Client: What is the target, and where does the antibody sit on it?

Consultant: It is Sde_1339, a YcgL domain-containing protein from Gammaproteobacteria. The site spans helices, a strand and loops, mixing charged and polar side chains with prolines and other hydrophobic residues. All the structures are modelled, and every verdict on binding is a prediction drawn from them, not a measurement.

Client: Here are the sequences, numbered sequentially along each chain rather than by an antibody scheme.

Target: MIVDIYRSAKKEGMYLYVPRNKALDELPEPLMKQFGRADHSMVLVLTPEKKLARASVEKVIESIENQGFYLQMPPPPESYMNEIPNDKMPR

Starting Fv: VH: EVKLLESGPGLVAPSESLSITCTISGFSLTDYGVSWIRQPPGKGLEWLGVIYEDGVTVFNSLFKSRLSITRDNSKSQVFLEMDSLQTDDTAMYYCAKQSSQYTPDYWGQGTSVTVSS VL: EIVMTQSPKFMSTSIGDRVNITCKATQNVETALTWYQQKPGQSPQALIFLAELHFTGVPARFTGSGSGTDFTLTINNVKSEDLADYFCLQNDDYPFTFGSGTKLEIK

Co-folded model of the target and the binder:
């Protein structure tokens, strides 16, 4: 699966994954209201073996198949993370 | 088929700790996060926190000092621990799968917790 | 914390009616708004995400609208199985917060 990845100009750390054959104006209006202006970041080939930094490829593919896009939310603010009791925090 | 099942102690004495286990099937904890939500009797829903598929946790600041959320991916289990329970912590406790849009989509049946002397 | 206020708190309606349930946020949450249905004795079920998109299997007679601070869930052609509590949830900012709830009764 080939996807375009856009970065939100409005919300730092928010990304939108769209199938290469789909234009942004085909996406739901409420999605684009939340995302704001989309700046193209990269093209990516998604395979089941692919590793993404902050998302499971399985989740991304499922979202695209079911909804036509995947919206990646920004990471939690640092203030929510600094009291996490487990040994690992993603960087 | 996505399923979540909460298992908890039922009755807890004041000032003691609560442990609830959420057992999931039909999805992997490495693919989707799990949220914890509670509903006090006759009241609205309260979001307690979440553990995401990458292991990052976020807690509601109202409960942050008393909450722990952990998981065991190999057992398909997520654990909620809460310290220093008081009577106003009496509620139905739910675990729920996070959707791809970062919102709870599939909920467990809930487990009732009563905090009483 | 973003407070979500629903109205009405209670509503009694007839089969075939159209009802509106509103949810109001204390700050702009854009379209990060989810609607849930909780039937008596059951856990919540997701209806609407991003203010107006349907989760899989949700009947078309449920529609969502709004953005910013004011949101509406509309139930067209109310059916007996729609007897439930209805909740909104904002997921724009942590902590995520639920609306106060609306109880829908069928006459």
């Amino acid at each position: 699966m080939i996807v375009d990845i856009y970065r939100s100009a409005k919300k730092e750390g928010m990304y939108l994954y769209v199938p290469r054959n789909k234009a942004l104006d085909e996406l739901p209006e409420p999605l684009m209201k939340q995302f704001g202006r989309a700046d193209h970041s990269m093209v990516l080939v998604l395979t089941p073996e692919k590793k993404l930094a902050r998302a499971s490829v399985e989740k991304v593919i499922e979202s695209i198949e079911n909804q036509g896009f995947y919206l990646q939310m920004p990471p939690p603010p640092e203030s929510y993370m600094n009291e996490i009791p487990n040994d690992k925090m993603p960087r | 088929e996505v399923k979540l099942l909460e298992s908890g102690p039922g009755l807890v004495a004041p000032s003691e700790s609560l442990s609830i286990t959420c057992t999931i099937s039909g999805f992997s904890l490495t693919d989707y996060g799990v949220s914890w939500i509670r509903q006090p009797p006759g009241k609205g829903l309260e979001w307690l926190g979440v553990i995401y598929e990458d292991g990052v946790t976020v807690f509601n600041s109202l409960f942050k000092s008393r909450l722990s959320i952990t998981r065991d991916n190999s057992k398909s289990q997520v654990f909620l621990e809460m310290d220093s329970l008081q009577t106003d912590d009496t509620a139905m406790y739910y675990c729920a799968k996070q959707s791809s849009q970062y919102t709870p989509d599939y909920w467990g049946q809930g487990t009732s917790v009563t905090v009483s002397s | 914390e973003i407070v979500m206020t629903q109205s009405p708190k209670f509503m009694s309606t007839s089969i075939g009616d159209r009802v509106n349930i509103t949810c109001k946020a204390t700050q702009n949450v854009e379209t990060a708004l989810t609607w849930y249905q909780q039937k008596p004795g059951q856990s919540p079920q997701a209806l609407i995400f991003l203010a107006e998109l349907h989760f899989t299997g949700v009947p078309a007679r449920f529609t969502g609208s709004g953005s910013g601070t004011d949101f509406t869930l509309t139930i067209n052609n109310v059916k007996s199985e729609d007897l439930a509590d209805y909740f909104c949830l904002q997921n724009d900012d942590y902590p995520f917060t639920f609306g106060s709830g609306t109880k829908l009764e069928i006459k």

True or false: heavy T57K would boost affinity for the target.

Consultant: True, predicted affinity goes up. In CDR-H2, threonine only grazes target Y80, while the longer lysine also brushes target M81, N82 and P85. Elsewhere, heavy E53 gains a hydrogen bond to the backbone of target S56, and light T31 gains one to target Q34. The lysine's own contacts are faint, so the benefit may be indirect. This change carries forward.

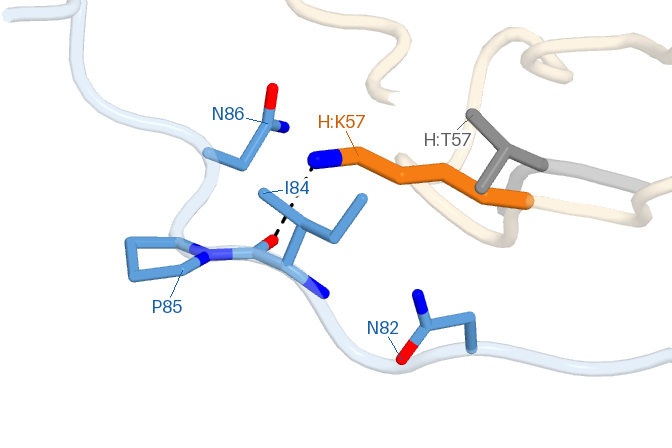
Heavy T57K, with the old side chain gray, the new one orange, and target N82, I84, P85 and N86 blue. Here and below, any dashes link polar atoms that lie close in one sampled model; only those that persist from model to model count as bonds in the text.

Client: Assume light L53S + H54R is introduced. Is binding predicted to drop?

Consultant: Yes, it is predicted to drop sharply. Light L53 rests against target P28, P30 and F69, and light H54 makes a backbone hydrogen bond to target Q67. The candidate cannot be placed reliably, so its new contacts are unknown. A small polar serine plausibly covers that hydrophobic patch poorly, but the arginine may share the blame.

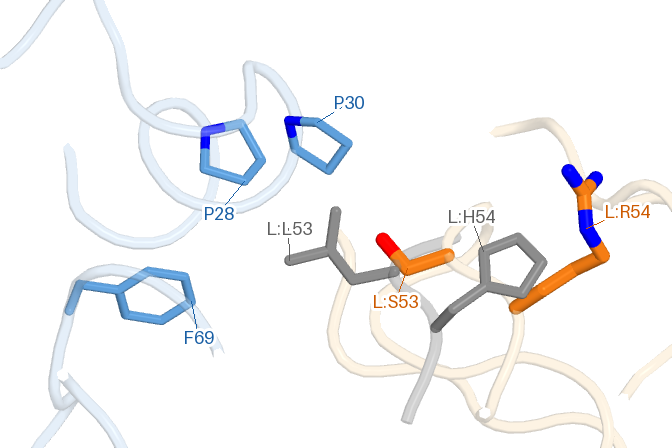
Light L53S + H54R with target P28, P30 and F69.

Client: Following heavy S100G, how does the binder compare with the best design so far?

Consultant: It is predicted to bind far worse. This CDR-H3 serine lies against target K59 and Y70 and hydrogen bonds to target S63. Glycine only skims the surface. Removing the side chain probably leaves a gap and may loosen the loop.

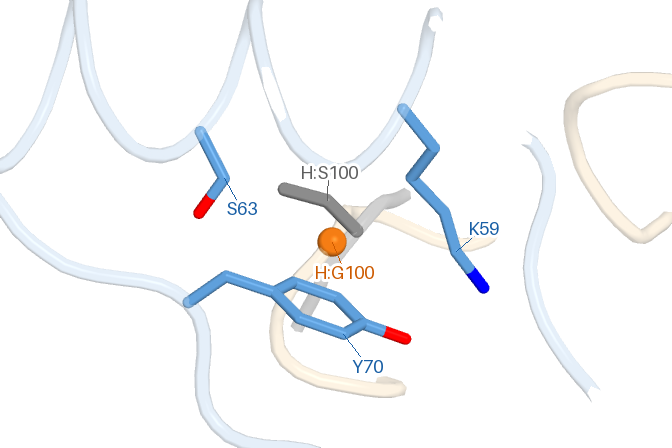
Heavy S100G with target K59, S63 and Y70.

Client: Does heavy T30Y + S100T give better affinity than the best design so far?

Consultant: No, predicted affinity is about equal, so neither change is kept. Heavy position 30 just brushes target S56 either way. Heavy T100 sits against target K59 and S63 without serine's hydrogen bond, while heavy Y102 takes over the packing against target Y70. Set beside glycine, this suggests that filling the space matters more than that particular bond.

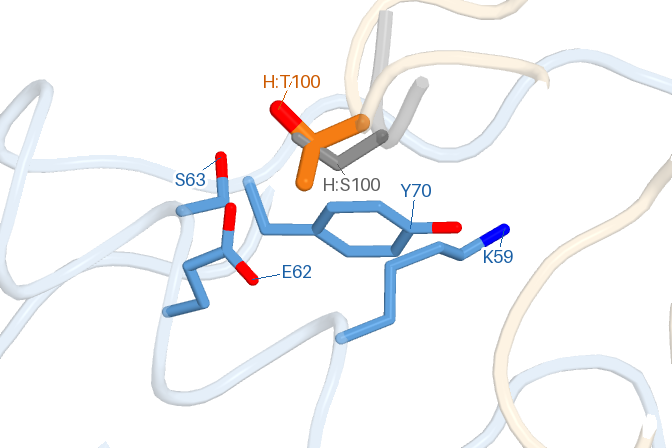
Heavy S100T with target K59, E62, S63 and Y70.

Client: Does heavy K57T + Y102F favour or disfavour binding?

Consultant: It disfavours binding in the model. Heavy Y102 hydrogen bonds to target Y70 and lies against target Q72 and M73. Phenylalanine, lacking the hydroxyl, keeps only the M73 contact. Heavy T57 retains just a faint touch on target N82, and the pose shifts. The hydroxyl may matter, but this candidate also undoes the earlier gain.

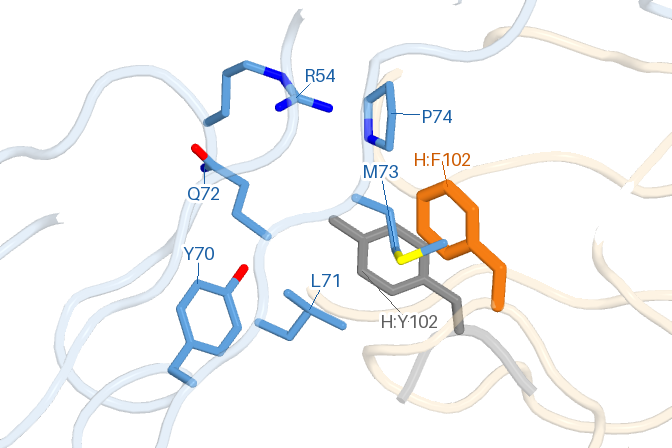
Heavy Y102F with target Y70, Q72 and M73.

Client: Would heavy Y102G + light N91S bind more weakly than the best design so far, or more strongly?

Consultant: More weakly, the prediction says. Glycine gives up all the tyrosine's contacts, and light S91 loses asparagine's marginal contact with target M73. Heavy S100 also comes away from target Y70. The missing ring seems the likelier cause, though the changes are not separated.

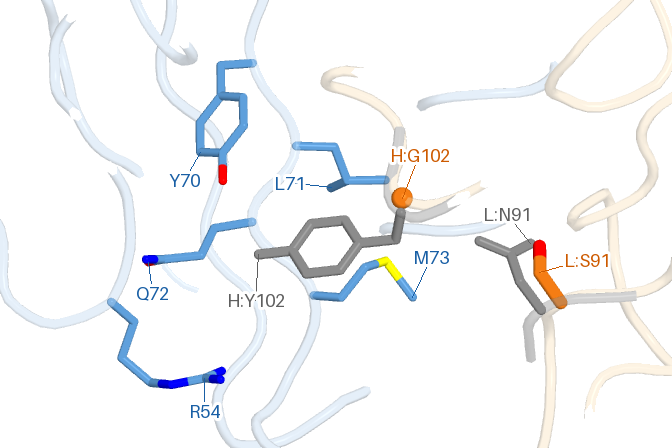
Heavy Y102G + light N91S with target Y70, Q72 and M73.

Client: True or false: heavy S99E would boost affinity.

Consultant: False; predicted affinity falls steeply. Neither residue makes a lasting target contact, so direct contacts don't explain it. Elsewhere, heavy D31 leaves target E58, and hydrogen bonds to the backbones of target S56 and S79 disappear. A larger, charged side chain may disturb how CDR-H3 sits.

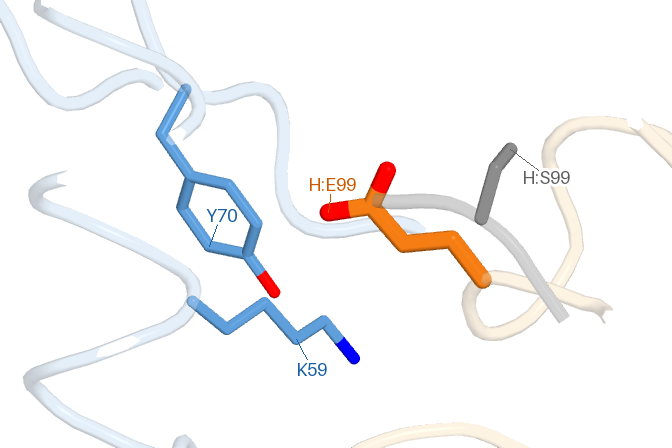
Heavy S99E with target K59 and Y70.

Client: Assume heavy Y102H + light Y94H is introduced. Is binding predicted to drop?

Consultant: Yes, it is predicted to drop. Heavy H102 keeps target M73 but loses Y70 and Q72. Light Y94 lies against target P76 and Y80, with a backbone hydrogen bond to the latter, whereas histidine only grazes target P76 and P77. The pose shifts too. The smaller, more polar rings probably cover these surfaces less well.

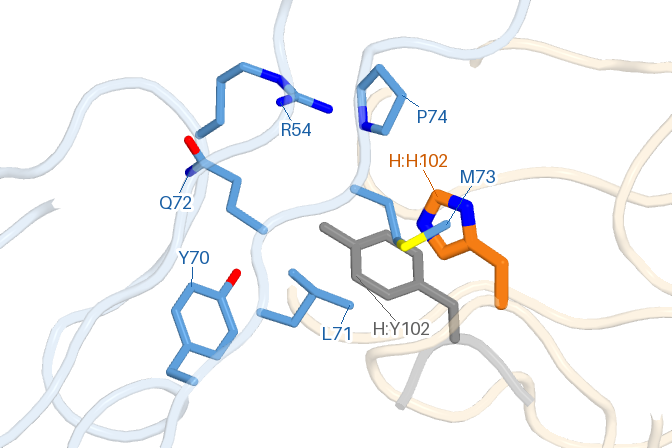
Heavy Y102H with target Y70, Q72 and M73.

Client: Following heavy F59L + light E30W, how does binding compare with the best design so far?

Consultant: It is predicted to be better. Light position 30 trades salt bridges with target K10 and K11 for tryptophan packing against target K10 and Q34. Light A32 and D92 gain hydrogen bonds to target Q34. Heavy L59, meanwhile, loses a backbone hydrogen bond with target Y80 and contact with N82. A broad ring suits the methylene groups of lysine and glutamine, which may explain the gain, but neither change is tested alone. Both carry forward.

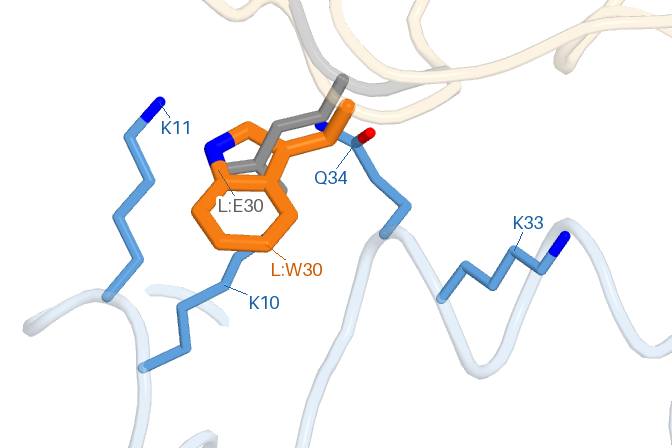
Light E30W with target K10, K11, K33 and Q34.

Client: Does heavy D31E + light E52K give better affinity than that design?

Consultant: No, predicted affinity is poorer. Heavy E31 keeps the backbone hydrogen bond to target S56 but loses the side-chain one, and brings its negative charge close to target E58. Light position 52 rests on target P30 either way. Repulsion between the acids is a plausible contributor.

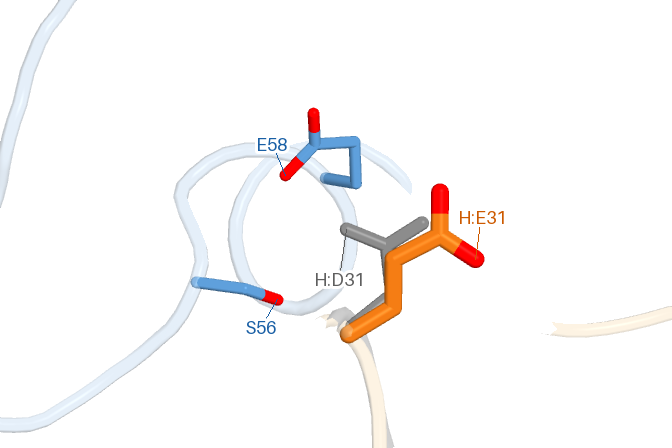
Heavy D31E with target S56 and E58.

Client: Comment on whether heavy K57R + light Y94K favours or disfavours binding.

Consultant: It strongly disfavours predicted binding. Light Y94 covers target M73, P76 and Y80, while lysine hardly reaches P76. Heavy R57, like the lysine it replaces, makes only glancing contacts, and the antibody shifts position. A flexible, charged side chain is probably a poor substitute for a ring on this hydrophobic surface.

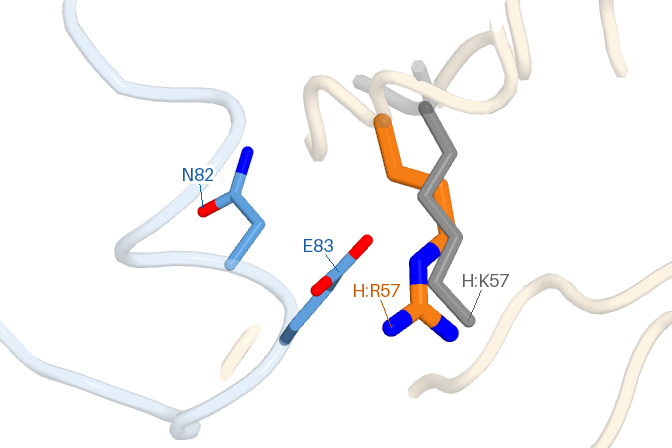
Heavy K57R with target N82 and E83.

Client: Would the heavy Q101E candidate bind more weakly or more strongly?

Consultant: Much more weakly, by prediction. Glutamine lightly touches target S63, Q67 and F69. Glutamate gains a hydrogen bond to target Q67, but heavy D31 and E53 lose contacts with target S56, E58 and K59. The added charge may unsettle the fit, so a new hydrogen bond has to be weighed against losses elsewhere.

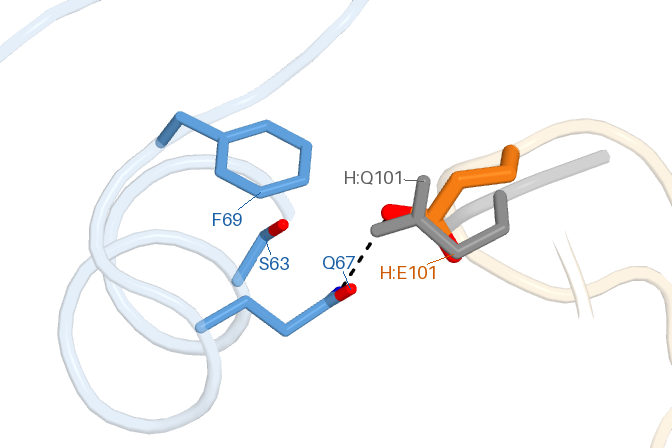
Heavy Q101E with target S63, Q67 and F69.

Client: True or false: light L50I + E52R would boost affinity.

Consultant: False; computed affinity goes down a long way. Isoleucine keeps leucine's contacts with target L31 and F69 but swaps Q34 for P30. Arginine stays on target P30 and gains a salt bridge with target E29, yet approaches the positive target K33. Light T31 also loses its backbone hydrogen bond to target Q34. Altered branching, repulsion or both could be responsible.

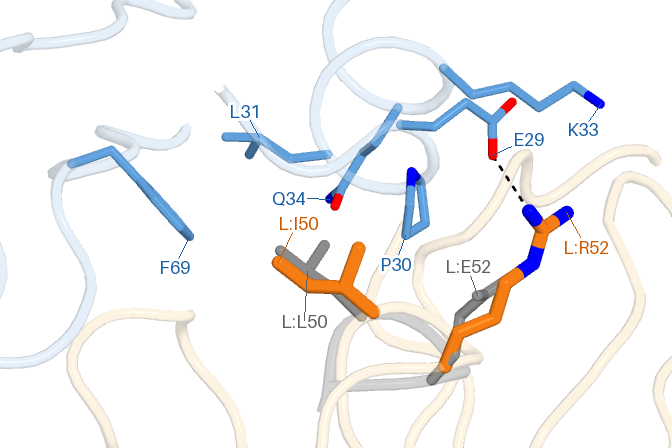
Light L50I + E52R with target E29, P30, L31, K33, Q34 and F69.

Client: Assume heavy D54Y + V58A is introduced. Is binding predicted to drop?

Consultant: No, it is predicted to rise. Aspartate only skims target A53 and R54, whereas tyrosine settles against that arginine. Heavy A58 keeps valine's contact with target P76 but loses Y80. Heavy S100 switches its hydrogen bond from target S63 to E62. Aromatic rings pair well with arginine, which may help here, although the alanine could also contribute. Both changes are kept.

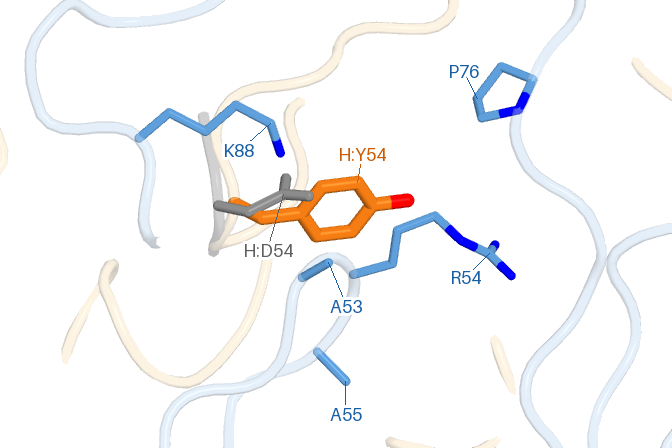
Heavy D54Y with target A53, R54 and A55.

Client: Following light H54L + Y94V, how does the binder compare with the best design so far?

Consultant: It is expected to bind far worse. Light position 54 loses its backbone hydrogen bond to target Q67, and light position 94 loses its hold on target P76 and P77. Neither replacement makes a stable contact. Valine is hydrophobic but presumably too short to reach the prolines, though either loss could drive the result.

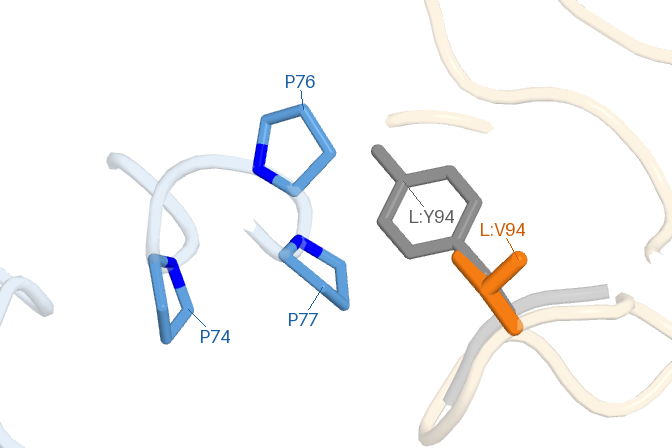
Light Y94V with target P74, P76 and P77.

Client: Which design is best overall?

Consultant: The one carrying heavy D54Y + T57K + V58A + F59L and light E30W. It is predicted to bind far better than the start, and its interface is modelled with confidence.

Final design: VH: EVKLLESGPGLVAPSESLSITCTISGFSLTDYGVSWIRQPPGKGLEWLGVIYEYGVKALNSLFKSRLSITRDNSKSQVFLEMDSLQTDDTAMYYCAKQSSQYTPDYWGQGTSVTVSS VL: EIVMTQSPKFMSTSIGDRVNITCKATQNVWTALTWYQQKPGQSPQALIFLAELHFTGVPARFTGSGSGTDFTLTINNVKSEDLADYFCLQNDDYPFTFGSGTKLEIK

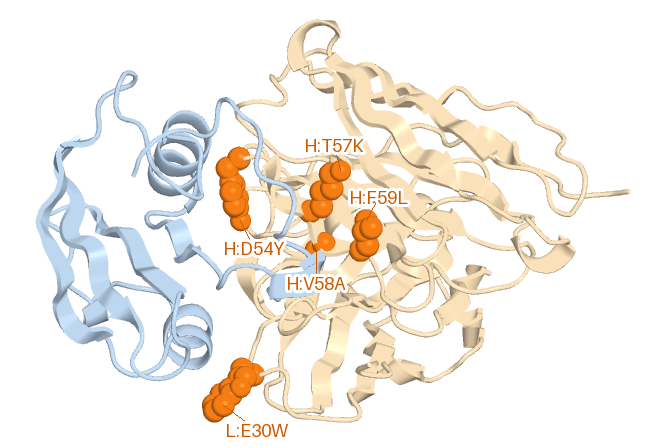
The final complex, with the target pale blue, the binder pale orange and side chains that differ from the start as orange spheres.

Client: What does this target want from a binder?

Consultant: The predictions favour aromatic rings spread across the site: heavy Y102 on target Y70, Q72 and M73, light Y94 on target P76 and P77, light W30 on target K10 and Q34, and heavy Y54 on target R54. They also favour keeping light L50 and L53 over the hydrophobic patch around target P30, L31 and F69. These preferences come from paired changes, so each is an inference.

Single changes support lysine over threonine at heavy 57 and serine over glycine at heavy 100, where threonine also seems tolerated in a pair. Polar contacts complete the modelled interface, with salt bridges from heavy E53 to target K59 and light D92 to target K11, and several light-chain hydrogen bonds to target Q34.

The predictions argue most directly against glutamate at heavy 99 or 101 and glycine at heavy 100. More tentatively, they disfavour replacing the tyrosines at heavy 102 and light 94, or placing like charges beside target E58 or K33.